# A nanobody against a NYN domain, mutation by mutation

The target was a NYN domain-containing protein. Its binding site was a mostly helical surface with a short stretch of loop, where hydrophobic side chains lay among acidic and basic ones.

Target sequence: MVLKRFKDKVNSEPNVAVFVDGPNVVRKEFDLDLDALRETIEDVGNIKVGKVFLNQYASDGLIEAIVSQGFEAELGLGGEKAKESDVDVYMAVSAMESVFKNEIDTVVLVTRDTDFLPVIQKAKEHGKDTVIIGMEPGFSTALKNAADKVVTLD

Starting nanobody: QVQLQESGGGLVQAGGSLRLSCAASGTTSGISIPGWYRQAPGKERELVASIFTDDSTFYADSVKGRFTISRDNAKNTVYLQMNSLKPEDTAVYYCAVFAISLGRSLTIDDYWGQGTQVTVSS

Backbone model:
């Protein structure tokens, strides 16, 4: 098992950049298991970038849980001068910057929000594989149709 | 809405240097990701360098250590300093900007310059 996993990572495992839409998917009614999420993403490939985007109301406990799973908690709303506190723009910028980097093979978005459709489309135009991870209800049909792979969390 | 004007291309001997400039005019809403691309005859256009919102940079392996991207936000201008030029650097160099903005919905608009020829003779 260890030799096979090591060999797979050296030879063919894609480099993955992951961007999680915190306000959209990290919600009480979904009871998202961050450990299970990380394992799901690790089945896609080797995580080189893992970011969870949060609004200003995220608790310290949530931030700690995110960091303990090896994700970076992004509170970019606090760095945006005179801008509204909209997570979508910061997540889209971060994802698009990864699309321009040759070291990333696959872009993974964890969201249900149709607003991220342009990110999927641009990633594909730049030769990146695209994976969308989300849950019902409200999982955008447009996102599901555009991404190369769809994973629905239960 | 955005026009990009490249300058600084030309003919140079191998080992020489050129500095490309990309001046942006007009207005962009949201956040812009600028970059330099190049296309050699018979080849696909490739990303050469990008500069990101936190001033971190990306370089294609073929140009690392020889090329430097920088910007002057006061002049809305992005630069590509090209040192130690090689004949294989011969290409048309394009400035591009990807503008990410949120109005009613998220949009990503790409703007491209007309290109400037760089020719490196042996």
């Amino acid at each position: 098992m260890v030799l096979k996993r090591f060999k797979d990572k050296v030879n063919s495992e894609p480099n993955v950049a992951v961007f999680v839409d915190g306000p959209n998917v990290v919600r009480k009614e979904f009871d998202l298991d961050l450990d299970a999420l990380r394992e799901t993403i690790e089945d896609v490939g080797n995580i080189k970038v893992g970011k969870v985007f949060l609004n200003q109301y995220a608790s310290d406990g949530l931030i700690e849980a995110i960091v303990s799973q090896g994700f970076e908690a992004e509170l970019g709303l606090g760095g945006e001068k005179a801008k509204e506190s909209d997570v979508d723009v910061y997540m889209a910028v971060s994802a698009m910057e990864s699309v321009f980097k040759n070291e990333i093979d696959t872009v993974v978005l964890v969201t249900r929000d149709t607003d991220f459709l342009p990110v999927i489309q641009k990633a594909k135009e730049h030769g990146k594989d695209t994976v969308i991870i989300g849950m019902e209800p409200g999982f955008s049909t447009a996102l599901k149709n555009a991404a190369d792979k769809v994973v629905t969390l239960d | 809405q955005v026009q990009l004007q490249e300058s600084g291309g030309g003919l140079v001997q191998a080992g020489g240097s050129l500095r490309l400039s990309c001046a942006a005019s007009g207005t962009t809403s949201g956040i812009s990701i600028p970059g330099w691309y190049r296309q050699a005859p018979g080849k696909e256009r490739e990303l050469v360098a990008s500069i990101f919102t936190d001033d971190s940079t990306f370089y294609a392996d073929s140009v690392k250590g020889r090329f430097t991207i920088s910007r002057d936000n006061a002049k809305n201008t992005v630069y590509l300093q090209m040192n130690s030029l090689k004949p294989e650097d011969t290409a048309v160099y394009y400035c591009a900007v990807f503008a990410i903005s949120l109005g009613r919905s998220l949009t990503i608009d790409d703007y491209w310059g007309q290109g400037t020829q760089v020719t490196v003779s042996s």

All structures and changes in binding came from computation, not measurement. Numbering is sequential along each chain and follows no antibody scheme.

At the start, the nanobody's CDR3 lay across the target's helices around V89, M96 and K122, CDR1 sat near target V93 and F100, and CDR2 reached from target E97 to the loop at K101 and N102. Each mutant was made from, and compared with, the best design so far, called the baseline.

## 1. Position 31

The predicted consequence of I to L at position 31 for complex formation was a loss. This CDR1 residue kept its contact with target V93 and also reached L77, but nanobody F98 lost touch with target H126. The added contact apparently did not pay for the rearrangement, and I31 stayed.

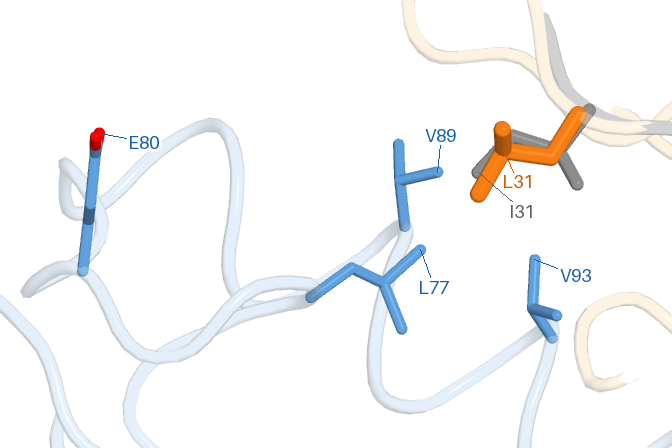
I to L at position 31, with the old side chain in gray, the new one in orange, and target L77, E80, V89 and V93 in blue. These views use one predicted model apiece and draw its polar contacts as dashes; the description keeps to bonds found in a majority of the models.

## 2. Position 58

Changing F to Y at position 58 strengthened predicted binding. The CDR2 ring still lay against target K101 and N102, and the tyrosine now hydrogen-bonded to both the backbone and side chain of N102. A hydroxyl seemed to suit this polar loop, even though nanobody I33 lost contact with target M96, and nanobody F52 with target F100. This mutant became the baseline.

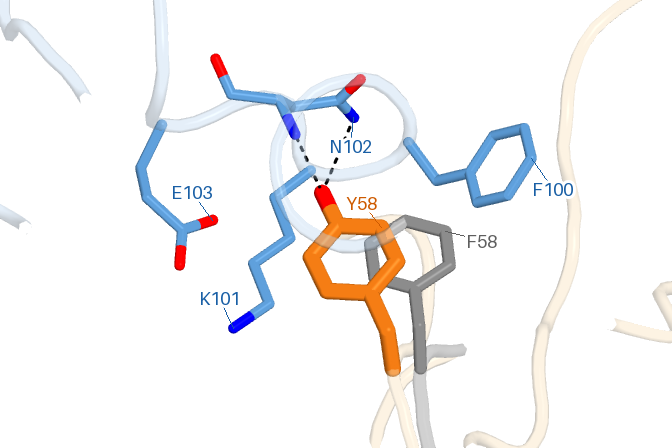
F to Y at position 58, beside target F100, K101, N102 and E103.

## 3. Positions 31 and 106

Together, I to R at position 31 and L to M at position 106 appeared to compromise modelled binding severely. R31 touched target L77 as well as V93, bringing a charged side chain to hydrophobic partners. In CDR3, L106 had nestled among target V89, A92, D115 and F116; methionine reached D88 but let go of V89 and F116. Either mutation could have done the damage, and neither was kept.

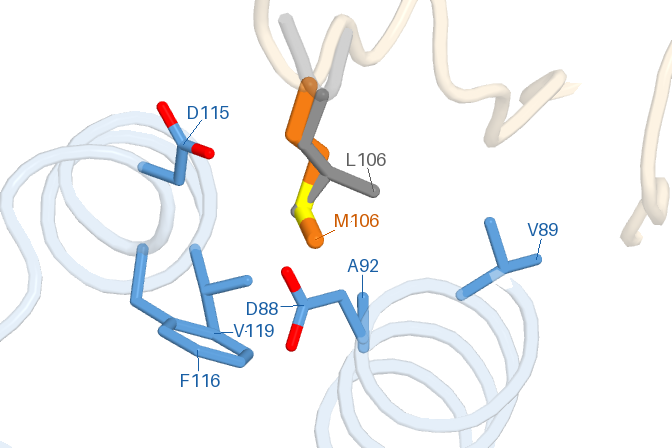
L to M at position 106, among target D88, V89, A92, D115 and F116.

## 4. Position 108

With I to P at position 108, predicted binding weakened sharply. The isoleucine had rested against target M96, P118, V119 and K122, whereas the proline could not be placed reliably. Proline has less reach and restricts the backbone, so it may have disturbed both the packing and the shape of CDR3.

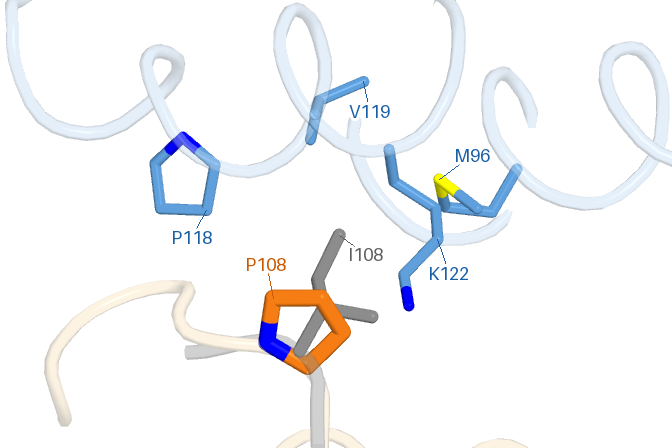
I to P at position 108, with target M96, P118, V119 and K122.

## 5. Position 106

Owing to L to G at position 106, the complex was predicted to be much weaker. Glycine gave up the leucine's contacts with target V89, A92, D115 and F116 and only grazed P118. Nanobody I31 picked up target V89, and nanobody L102 picked up D88 and A92, but these were presumably poor substitutes for a well-packed leucine.

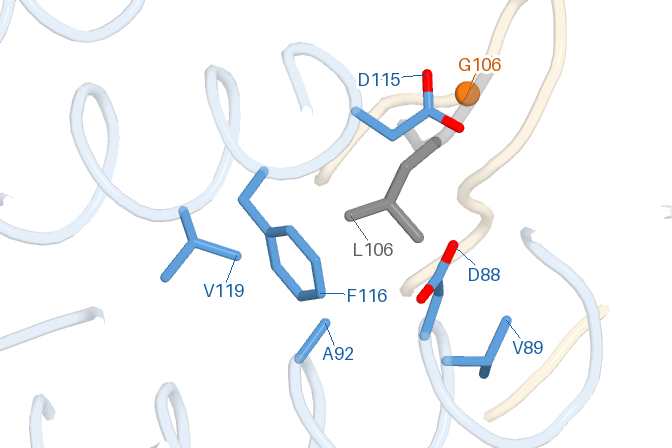
L to G at position 106, among target V89, A92, D115 and F116.

## 6. Position 108

I to L at position 108 gave a far worse predicted binder. Leucine met the same target residues, M96, P118, V119 and K122. Elsewhere, nanobody I100 gained target A92, and nanobody L106 lost target D115. These small shifts hardly explained so large a loss, though isoleucine's branching close to the backbone may have mattered for the fit.

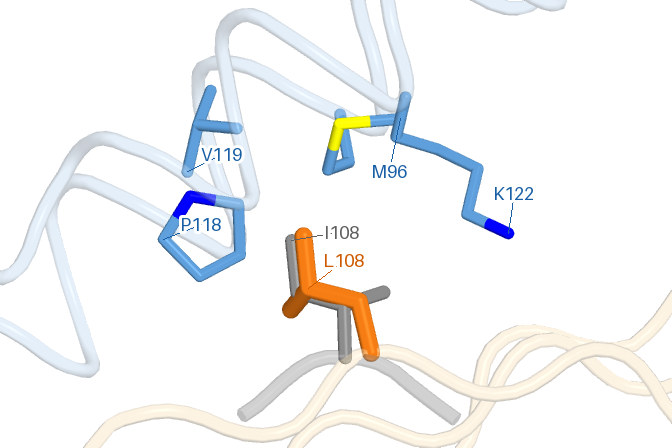
I to L at position 108, against target M96, P118, V119 and K122.

## 7. Position 105

S to D at position 105 made no real difference to predicted complex formation. The serine had only brushed target D115, and aspartate put a like charge beside it. Any repulsion seemed cheap at this lightly engaged position, but with nothing gained, the baseline kept S105.

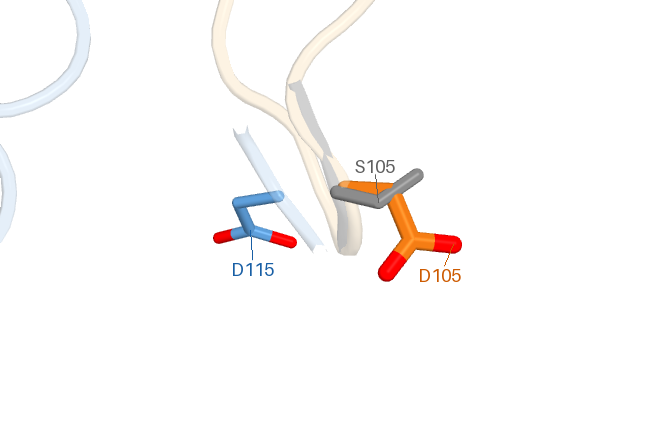
S to D at position 105, near target D115.

## 8. Position 108

The consequence of I to Q at position 108 was greatly weakened binding in the prediction. Glutamine had no dependable placement, so its contacts could not be read. A polar amide was probably ill suited to the largely nonpolar surface that target M96, P118, V119 and the stem of K122 had offered isoleucine.

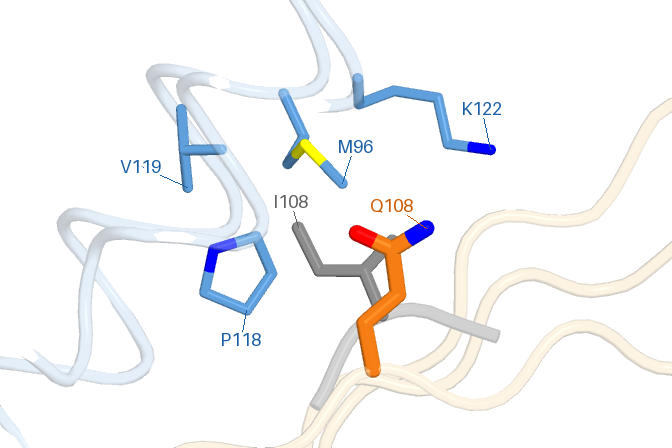
I to Q at position 108, with target M96, P118, V119 and K122.

## 9. Positions 52 and 108

Combining F to I at position 52 with I to L at position 108 appeared to impair computed binding badly. At 52, isoleucine kept target E97 but lost the ring's contact with K101. L108 this time missed target V119, while nanobody I100 again gained target A92. The leucine had been very costly alone, so the share owed to position 52 was unclear.

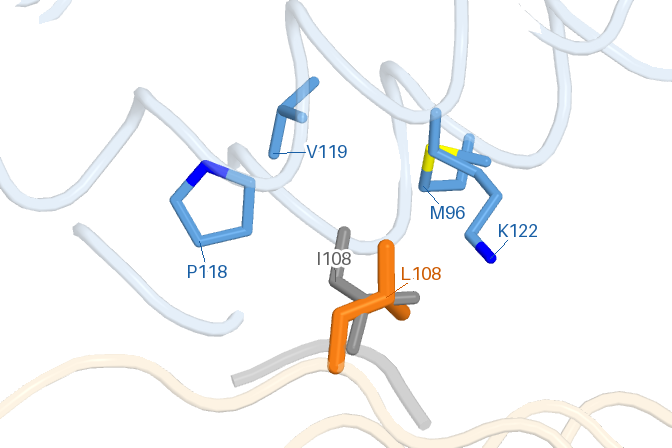
I to L at position 108, beside target M96, P118, V119 and K122.

## 10. Position 110

With D to W at position 110, predicted binding fell steeply. The aspartate's salt bridge to target K122 gave way to tryptophan contacts with target F100 and H126. Nanobody F98 exchanged target H126 for M96, and nanobody I100 gained target A92. The charge pair was probably worth more than the added aromatic surface, and D110 stayed.

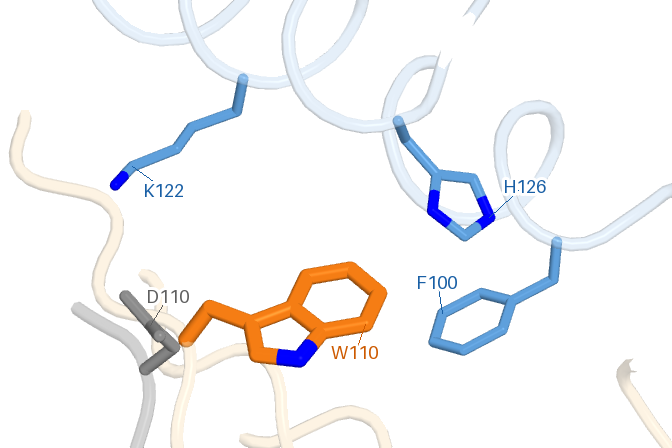
D to W at position 110, with target F100, K122 and H126.

## 11. Position 100

After I to W at position 100, the modelled complex weakened greatly. Nanobody I100 had leaned on target V93, and the tryptophan's position was too uncertain to interpret. The bulky indole may simply have lacked room against the helix.

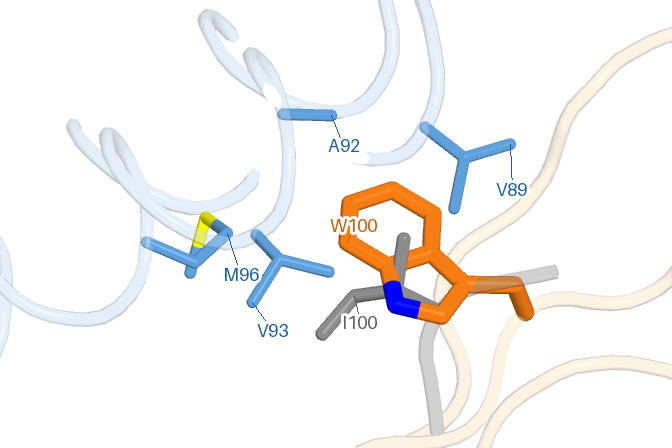
I to W at nanobody position 100, facing target V89, A92, V93 and M96.

## 12. Position 102

L to R at position 102 produced a better predicted binder. In the baseline, this CDR3 leucine had touched target S85 and V89. Arginine instead lay along target D88 and formed salt bridges with D88 and D115, so the gain likely came from matching an acidic patch with a positive charge. R102 joined Y58 in the baseline.

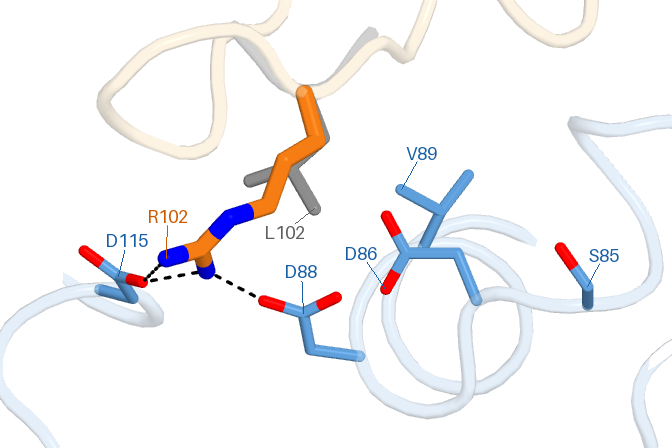
L to R at nanobody position 102, near target S85, D88, V89 and D115.

## 13. Position 52

For F to L at position 52, the computed effect on complex formation was a loss. Like isoleucine before it, leucine held on to target E97 but lost K101, while nanobody T53 gained a contact with target V93. The aromatic ring seemed better able to span the two long target side chains, and it was retained.

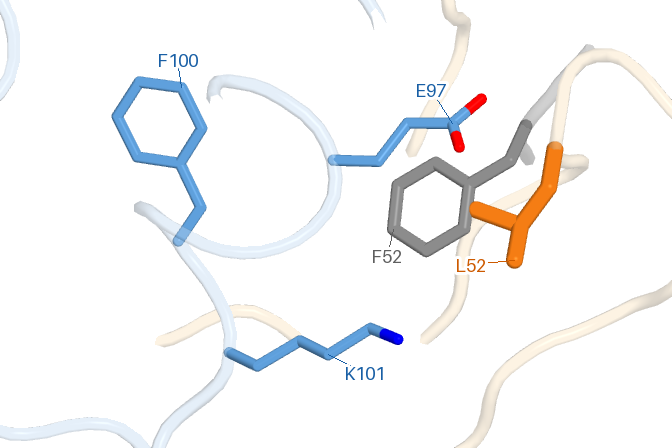
F to L at position 52, beside target E97, F100 and K101.

## 14. Positions 53 and 58

The joint result of T to V at position 53 and Y to S at position 58 was stronger predicted binding. Valine kept the backbone hydrogen bond to target E97 but lost the one from the threonine hydroxyl. Serine still touched target K101 but gave up the tyrosine's interactions with N102.

Elsewhere, framework Y37 gained packing and a hydrogen bond with target H126, and nanobody F52 recovered target F100. The nanobody may have settled into a better overall fit, though neither mutation could be credited alone. Both entered the baseline.

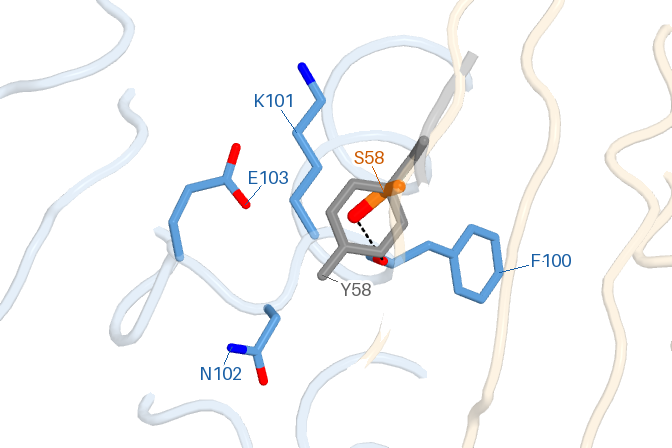
Y to S at position 58, beside target F100, K101, N102 and E103.

## 15. Positions 58 and 106

S to K at position 58 with L to G at position 106 appeared to undermine modelled binding severely. Neither new residue could be located with confidence. Removing the leucine from target V89, A92, D115 and F116 had already been very costly and might have sufficed here. A lysine replacing serine beside target K101 could have added repulsion.

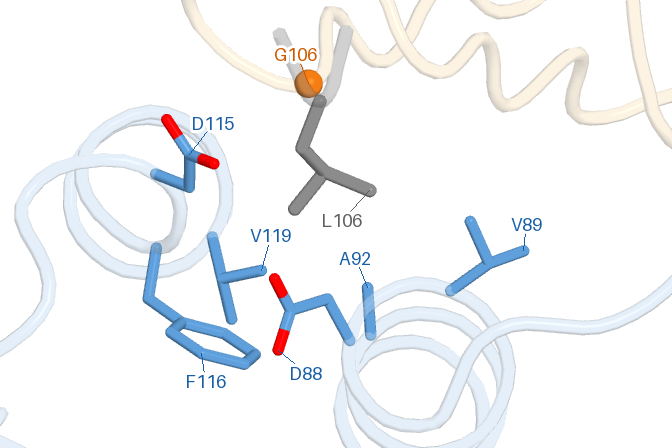
L to G at position 106, with target V89, A92, D115 and F116.

## 16. Positions 33 and 105

With I to T at position 33 and S to T at position 105, predicted binding weakened. Locally little changed: T33 still met target F100, and T105 still only skimmed target D115. Nanobody S58 gained a hydrogen bond to the backbone of target N102, and nanobody I100 gained target A92 and M96, but V53 lost its backbone hydrogen bond to target E97. That loss, or a more polar neighbour for target F100, may have been responsible. Neither mutation was kept.

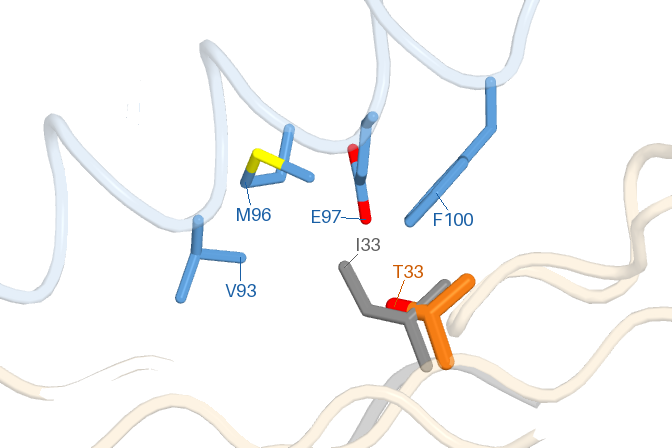
I to T at position 33, near target V93, M96, E97 and F100.

## 17. Positions 58 and 99

After S to N at position 58 and A to V at position 99, the complex was predicted to hold about as well as before. Asparagine kept the contact with target K101 and added a hydrogen bond to the backbone of target F100, to no evident benefit. Neither residue at 99 engaged the target consistently. The baseline was unchanged.

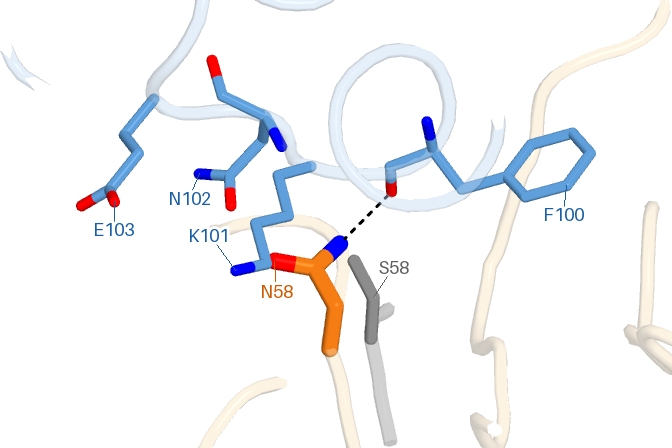
S to N at position 58, beside target F100, K101, N102 and E103.

## The resulting design and what the target favored

The best design was mutant 14: QVQLQESGGGLVQAGGSLRLSCAASGTTSGISIPGWYRQAPGKERELVASIFVDDSTSYADSVKGRFTISRDNAKNTVYLQMNSLKPEDTAVYYCAVFAISRGRSLTIDDYWGQGTQVTVSS

It carried T to V at position 53, F to S at position 58 (by way of Y) and L to R at position 102. Its predicted binding was far better than the starting nanobody's, and its interface was modelled with confidence.

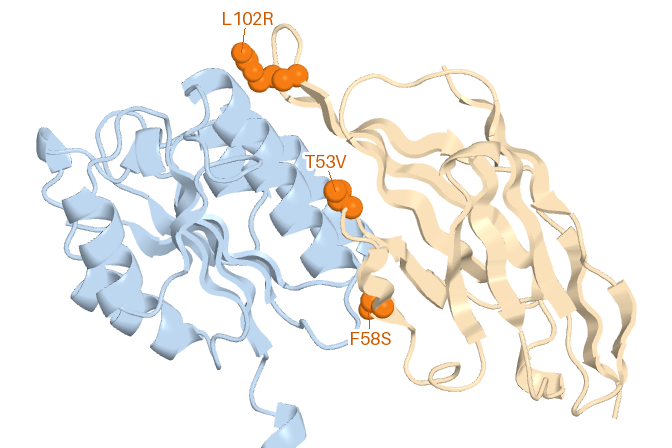
The whole final complex, with the target in pale blue, the nanobody in pale orange, and side chains that differ from the start as orange spheres.

The predictions favored a closely fitted hydrophobic centre in CDR3: leucine at 106 against target V89, A92 and F116, isoleucine at 108 against target M96, P118 and V119, and isoleucine at 100 against target V93. Around it they favored complementary charges, with D110 paired to target K122 and R102 to target D88. The arginine's bridge to D115 was absent from the final model.

In CDR2, they favored an aromatic ring at 52 and a backbone hydrogen bond from 53 to target E97. Position 58 was more permissive, accommodating uncharged polar residues. Nanobody I33, L47, F52 and F98 gathered around target F100, while framework Y37 and D61 hydrogen-bonded to target H126 and N102, respectively, though most of these positions were never mutated.

The changes to avoid, by these predictions, were stripping the side chain from 106, placing tryptophan at 100 or 110, trading the ring at 52 for an aliphatic chain, and replacing I108, even with a residue as similar as leucine.